Biochemist: The target is a BrnT family toxin from Nostocales: MLESVNGFDWDKGNSAKCWNRVSKEEIEYLFQQSGVLIAPDIKHSQDEDRYLAIGISSQQKYIFVAFTLRNKQDEILIRPISARYMRDTEVQKYGQNFPKT

The starting nanobody, numbered sequentially along its chain, is: QVQLVESGGGLVQAGGSLRLSCAASGSISNAFFMGWYRQAPGKERELVAAIVLDDYINYADSVKGRFTISRDNAKNTVYLQMNSLKPEDTAVYYCNFARPVRLRGIVTSEEYWGKGTPVTVSS

Structure prediction before any mutation:
């Protein structure tokens, strides 16, 4: 699914919401790995499905990113909506599935 | 092979309550996703409640404030408390879990689905 994605859809709206907590580089790195876990999320609009991505950032920190998929000009793009680092309790419970390098 | 079995469905009058249970045949403590879906006749299956990780909980707008999802890892069970039921809540309700697995050093998700439990809300 994510292997067929052609990039990221950033604008002022989602970049301000995301980059204040997790850098652009860290968010993009998450989706470029083979080890990301994807879960569905509840739709809050009729226009697009939402998903949650869980994994390791380029800084070797565990992150949690909500996103949608956008179809632009026959390309499928990831549109991150929000991002945060995982809390210590989440890392203790789930981090063993994402070994740091 | 983990099996999921839903229970607690049935016929209830509008305004009533039901508590659905989803019992797993194995441990669900490492599930990163637990969800309740429903499918009414002639409609697509929709996600109505989800828990992601420990505390990312979300609800469809049509059920928010009336439904509560919870889990009990010691009993390997996920619940859906449904209050103030309406005839439009009539559907077959399914639970779904996803957990991480590693195959040859690659992390991926493994999904499990229940067979469903019917809920009918009469006016």
């Amino acid at each position: 699914m994510l292997e067929s994605v052609n990039g990221f859809d950033w604008d002022k709206g989602n970049s301000a919401k995301c980059w204040n907590r997790v850098s652009k580089e860290e968010i993009e790195y998450l989706f470029q790995q083979s080890g990301v876990l994807i879960a569905p999320d509840i739709k809050h609009s009729q226009d697009e499905d939402r998903y949650l991505a869980i994994g390791i950032s380029s800084q070797q920190k565990y992150i949690f990113v909500a996103f949608t998929l956008r179809n632009k000009q026959d390309e499928i793009l990831i549109r991150p909506i929000s991002a945060r680092y995982m809390r210590d309790t989440e890392v203790q419970k789930y981090g063993q599935n994402f070994p740091k390098t | 092979q983990v099996q999921l079995v839903e229970s607690g469905g049935g016929l209830v009058q509008a305004g009533g309550s039901l508590r659905l249970s989803c019992a797993a045949s194995g441990s669900i403590s490492n599930a990163f996703f637990m969800g309740w879906y429903r499918q009414a006749p002639g409609k697509e299956r929709e996600l109505v409640a989800a828990i992601v990780l420990d505390d990312y909980i979300n609800y469809a707008d049509s059920v928010k404030g009336r439904f509560t999802i919870s889990r009990d890892n010691a009993k390997n069970t996920v619940y859906l408390q449904m209050n103030s039921l309406k005839p439009e809540d009539t559907a077959v309700y399914y639970c779904n879990f996803a957990r991480p697995v590693r195959l040859r050093g690659i992390v991926t998700s493994e999904e499990y689905w229940g067979k469903g439990t019917p809920v009918t809300v009469s006016s």

Structural biologist: All structures and binding outcomes here are computed predictions, not measurements.

Biochemist: If T108R were the only difference from the starting design, would binding remain the same?

Structural biologist: Yes, it is predicted to stay about level. Threonine and arginine alike only graze target Leu37 from CDR3, so the new charge finds no partner. The starting design stays.

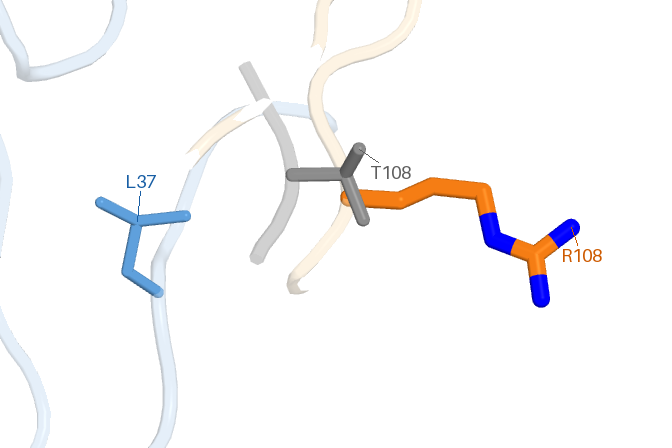
T108R beside target Leu37, with the old side chain gray, the new one orange and the target blue. In every panel, a dashed line is a polar contact in that particular model; the text goes by what most predictions agree on, which may be fewer bonds.

Biochemist: Does L103D/I106G/S109Y strengthen the hold on the target?

Structural biologist: No, predicted binding gets far weaker, so it is dropped. Beforehand in CDR3, Leu103 has no steady contact, Ile106 rests on target Ser34, and Ser109 brushes target Leu37 and Ile38. The variant has no reliable pose, so the contacts cannot single out a cause.

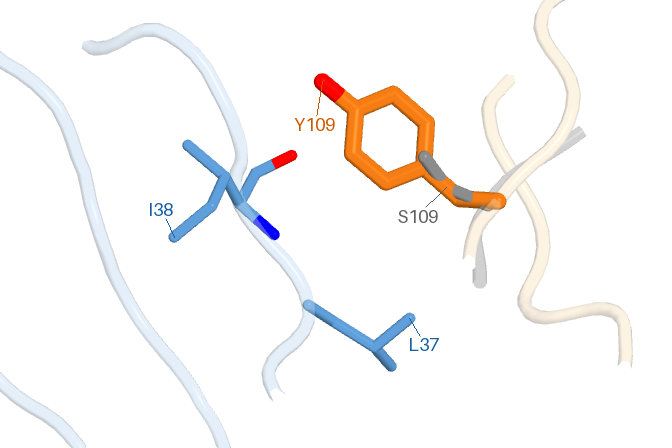
S109Y, overlaid on the earlier design's pose, near target Leu37 and Ile38.

Biochemist: Could A98L boost affinity?

Structural biologist: Yes, the predictions show a boost. Ala98 in CDR3 makes no steady contact, whereas leucine reaches target Ala39, on a strand the binder's Phe32 and Phe33 already cover. The larger nonpolar side chain probably fills out that patch, outweighing the contact binder Val107 loses with target Gly35. This becomes the best design so far.

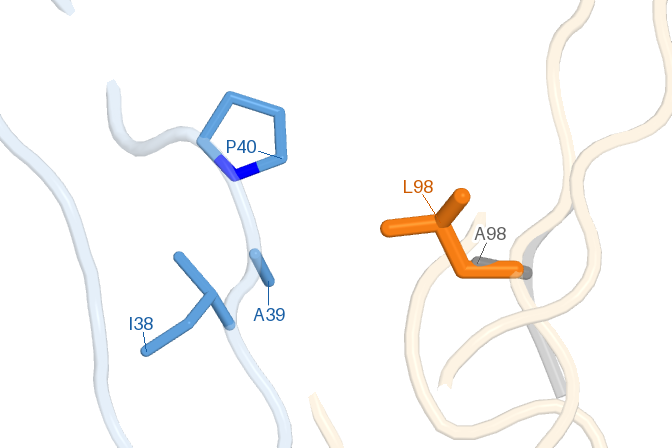
A98L with target Ile38, Ala39 and Pro40.

Biochemist: So if I introduce Y59R on top of that, does binding go down?

Structural biologist: No, it is expected to hold steady. Tyr59 in CDR2 skims target Ile42, and arginine skims Ile42 and His44, apparently too lightly to matter. It is not kept.

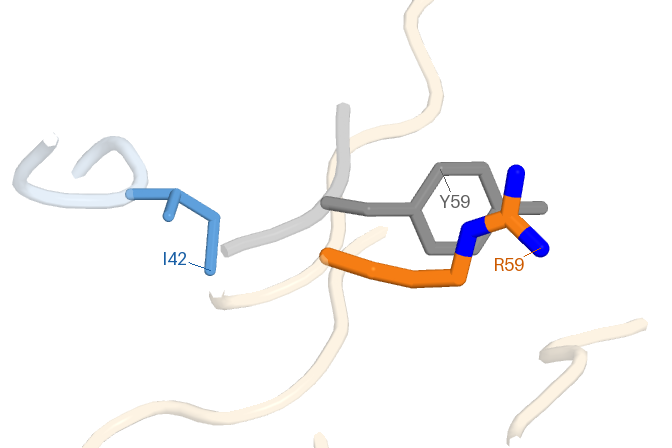
Y59R near target Ile42.

Biochemist: Does I106N improve binding?

Structural biologist: No, it's roughly neutral in the predictions. The binder's Ile106 packs against Ser34 in a target loop, while asparagine hydrogen-bonds to it. That looks like an even trade, and the best design so far is unchanged.

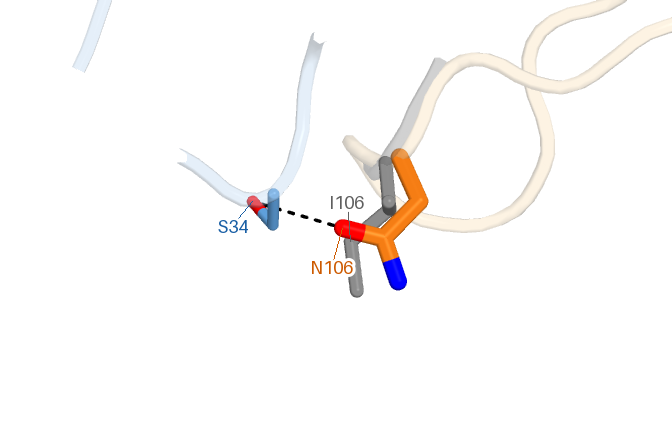
I106N beside target Ser34.

Biochemist: Is D54W likely to hurt the interaction?

Structural biologist: Yes, it is predicted to hurt, and is left behind. Asp54 in CDR2 forms a salt bridge with Lys93 and a hydrogen bond with Tyr94 on a target helix. Tryptophan lies against both and reaches target Asn97, but loses those bonds, and binder Asp55 loses its salt bridge to target Arg87. Extra bulk seems a poor replacement for paired charges.

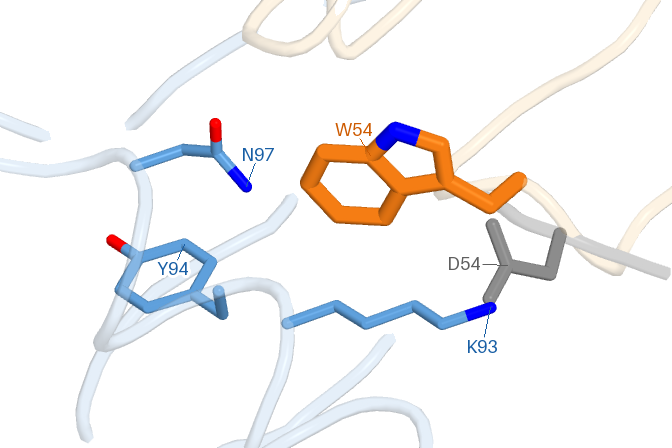
D54W with target Lys93, Tyr94 and Asn97.

Biochemist: If F32L were the only difference from the best design so far, would binding remain the same?

Structural biologist: No, predicted binding falls sharply, so phenylalanine stays. In CDR1, Phe32 covers Leu37, Ala39 and Ile54 on the target's strands. With leucine, no dependable pose emerges. I infer that this nonpolar surface needs the broad ring, and that hydrophobicity alone is not enough.

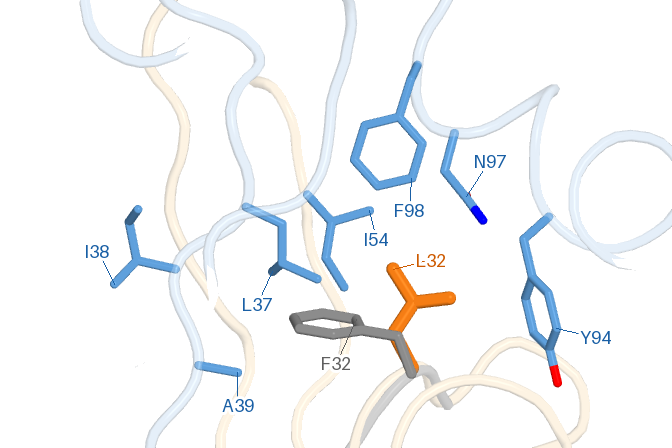
F32L with nearby target residues, including Leu37, Ala39 and Ile54.

Biochemist: Does Y56E strengthen the hold?

Structural biologist: No, modelled binding stays roughly where it was. Tyr56 in CDR2 hydrogen-bonds to target Asp41 and packs against it, Leu52 and Phe64. Glutamate instead forms salt bridges with target Arg84 and Arg87, though it nears the like-charged Glu90, and binder Asn58 loses its bond to Asp41. Gains and losses seem to cancel, and tyrosine stays.

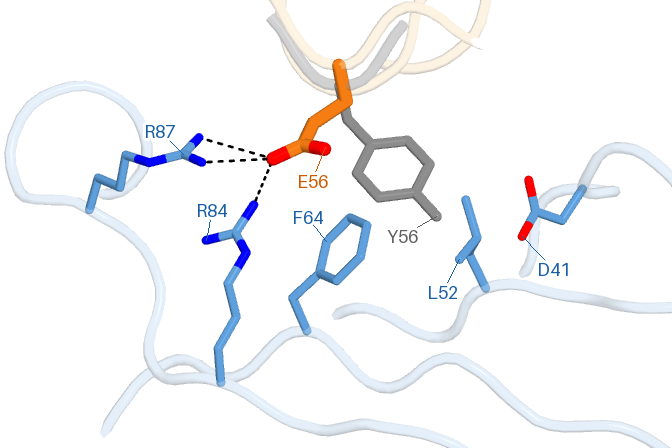
Y56E with target Asp41, Leu52, Phe64, Arg84 and Arg87.

Biochemist: Could V52I/L103G boost affinity?

Structural biologist: No, computed binding stays about level, and neither is kept. At CDR2 position 52, isoleucine meets target Leu52 and Phe64 just as valine does, so its extra carbon appears to add little. Binder position 103 has no steady contact either way.

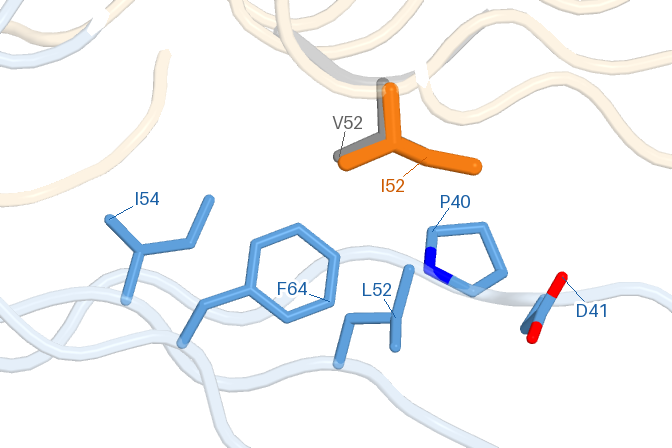
V52I with nearby target residues, including Leu52 and Phe64.

Biochemist: So if I introduce F33L/S109T, does binding go down?

Structural biologist: Yes, it drops steeply in the predictions, with no trustworthy pose, and the pair is discarded. Phe33 in CDR1 sits on target Ala39 and Pro40, while binder Ser109 only brushes target Leu37 and Ile38. Rings pack well against proline, so I suspect F33L, but it is not tested alone.

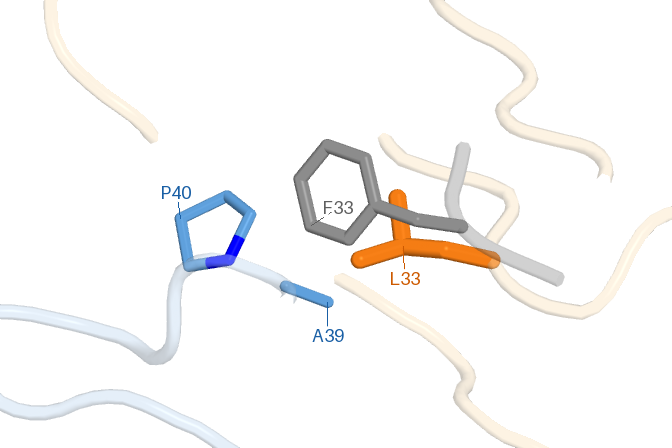
F33L beside target Ala39 and Pro40.

Biochemist: Does Y56G/Y59K improve binding?

Structural biologist: No, it makes predicted binding worse and is set aside. Glycine gives up the binder's Tyr56 contacts with target Asp41, Leu52 and Phe64 and, unlike glutamate, offers nothing in exchange. That is the likelier cause, since Lys59 grazes target Ile42 much as tyrosine does.

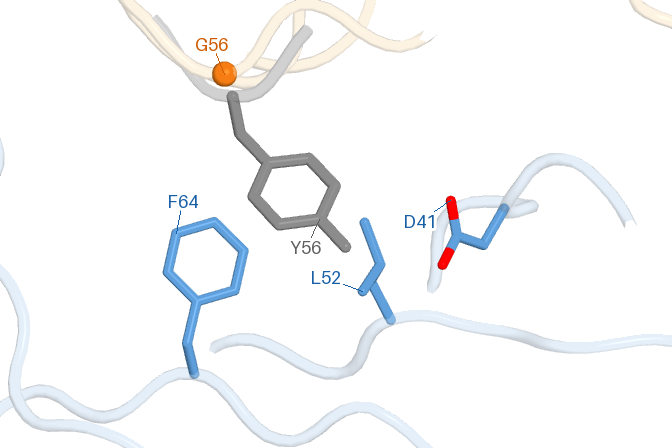
Y56G with target Asp41, Leu52 and Phe64.

Biochemist: Is L103V/I106G likely to hurt the interaction?

Structural biologist: No, it is predicted to help, and becomes the best design so far. Binder position 103 still has no steady contact, and Gly106 only skims target Ser34 and Pro99. However, binder Gly105 gains a backbone hydrogen bond to Ser34, and Val107 regains target Gly35. CDR3 may settle more closely, though neither substitution can be credited alone. The earlier loss with L103D/I106G/S109Y evidently needs more than I106G to explain it.

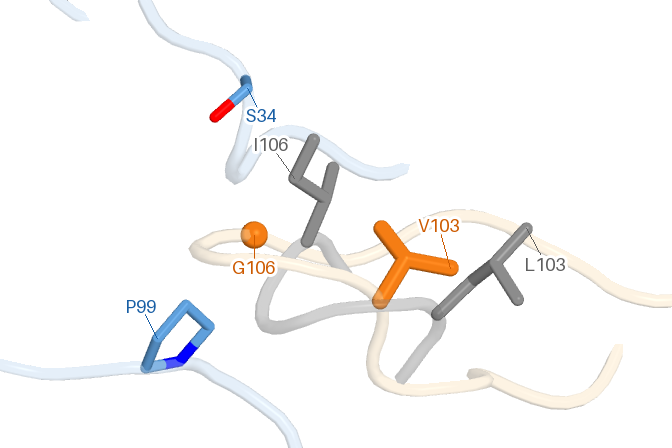
I106G and L103V with target Ser34 and Pro99.

Biochemist: If F33V/Y59L/S109T were the only difference from the best design so far, would binding remain the same?

Structural biologist: No, it is predicted to decrease, so none is kept. The binder's Val33 loses target Pro40 and hardly reaches Ala39, while its positions 59 and 109 remain marginal. The missing ring is again the plausible cause.

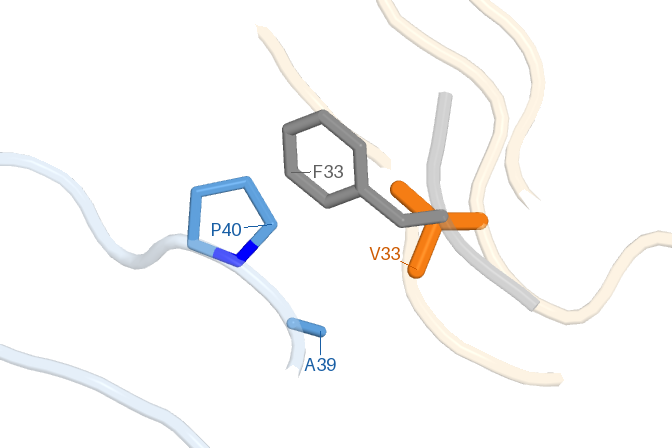
F33V beside target Ala39 and Pro40.

Biochemist: Does A31L/F33Y/P100L strengthen the hold?

Structural biologist: No, modelled binding gets weaker, and the set is dropped. Binder position 31 still just brushes target Tyr94. Tyr33 keeps target Ala39 and Pro40, adding a hydrogen bond to the Pro40 backbone, and Leu100 in CDR3 adds target Phe98 to proline's Leu37 and Asn97. Those gains don't explain the result. Elsewhere, binder Phe32 loses Ala39 and Asp54 approaches the like-charged target Glu90, which may account for it.

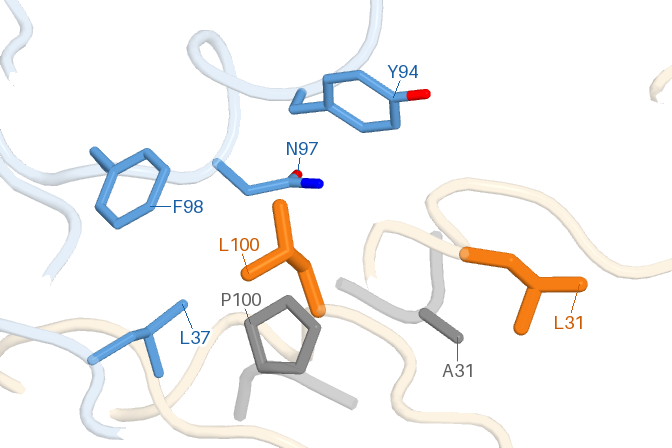
P100L and A31L with target Leu37, Tyr94, Asn97 and Phe98.

Biochemist: Could F33M/R102Y boost affinity?

Structural biologist: No, predicted binding is greatly reduced, and neither is kept. The binder's Met33 holds target Ala39 but loses Pro40. In CDR3, Tyr102 retains arginine's hydrogen bond to the target's Gln96 backbone and adds bonding and packing with Asn97. Losing the ring on Pro40 may outweigh that, though the two effects cannot be separated.

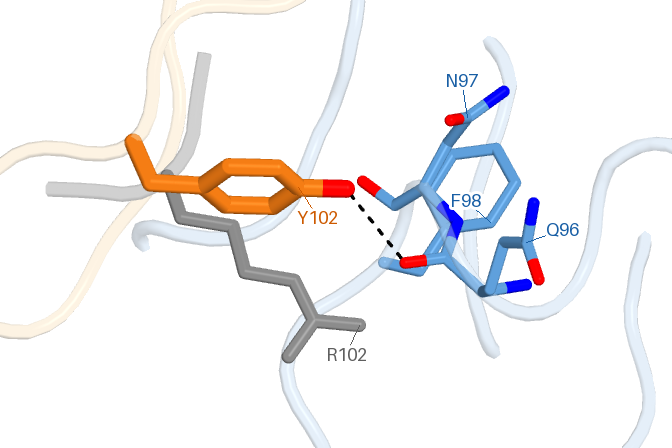
R102Y with target Gln96, Asn97 and Phe98.

Biochemist: So if I introduce M34L/D55S/Y59R, does binding go down?

Structural biologist: No, it is predicted to go up, and all three are kept. In CDR2, Asp55 pairs with target Arg87 but sits near the negative Glu90. Serine gives up the salt bridge and hydrogen-bonds to Glu90 instead. Binder Leu53 gains target Met86 and Arg102 gains Pro99, though Asp54 loses its hydrogen bond to Tyr94. Relieving repulsion is a plausible explanation, since binder position 34 has no steady contact and Y59R alone is neutral earlier, but D55S is not isolated.

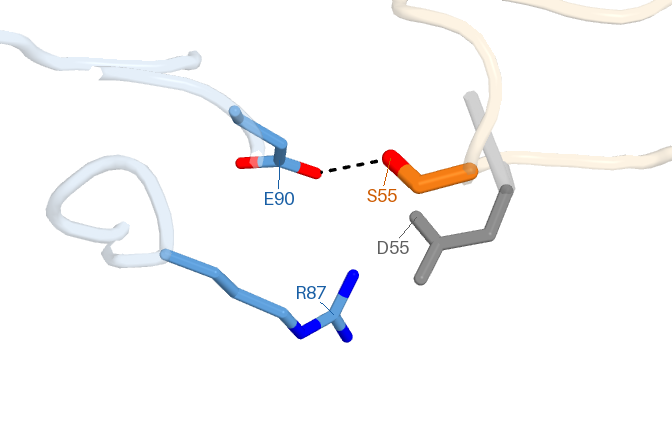
D55S with target Arg87 and Glu90.

Biochemist: Which design comes out best overall?

Structural biologist: The one carrying M34L/D55S/Y59R/A98L/L103V/I106G, which has a confidently modelled interface and far better predicted binding than the start: QVQLVESGGGLVQAGGSLRLSCAASGSISNAFFLGWYRQAPGKERELVAAIVLDSYINRADSVKGRFTISRDNAKNTVYLQMNSLKPEDTAVYYCNFLRPVRVRGGVTSEEYWGKGTPVTVSS

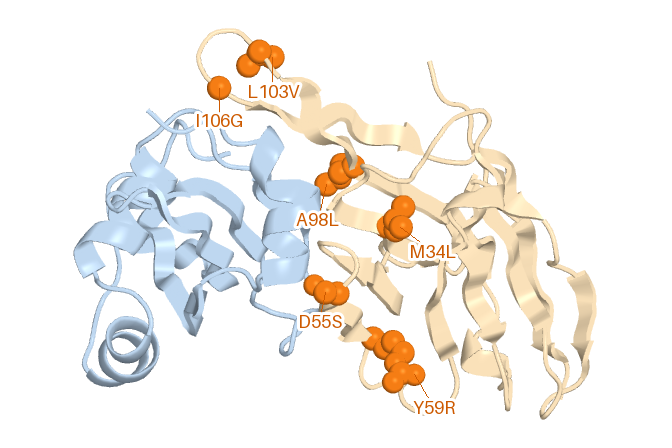
The final complex, with the target pale blue, the binder pale orange and the side chains that differ from the start as orange spheres.

Biochemist: What does this target want from a binder?

Structural biologist: The predictions favor nonpolar cover over target Leu37, Ala39 and Pro40, supplied by the binder's Phe32, Phe33 and Leu98. The evidence is direct for positions 32 and 98, while every replacement of Phe33 fares worse but comes with other substitutions.

In CDR2, they favor an acidic Asp54 facing target Lys93 and, more tentatively, a small neutral Ser55 beside target Glu90. Binder Val52 and Leu53 provide nonpolar packing, and position 56 seems to need a side chain with partners, whether tyrosine at target Asp41 or glutamate at the nearby arginines. In CDR3, Val103 with Gly106 is favored, perhaps by letting the backbone reach target Ser34.

They argue against shrinking the CDR1 rings, trading Asp54's charge for bulk or stripping position 56 to glycine, and suggest little gain from arginine at the peripheral binder positions 59 and 108.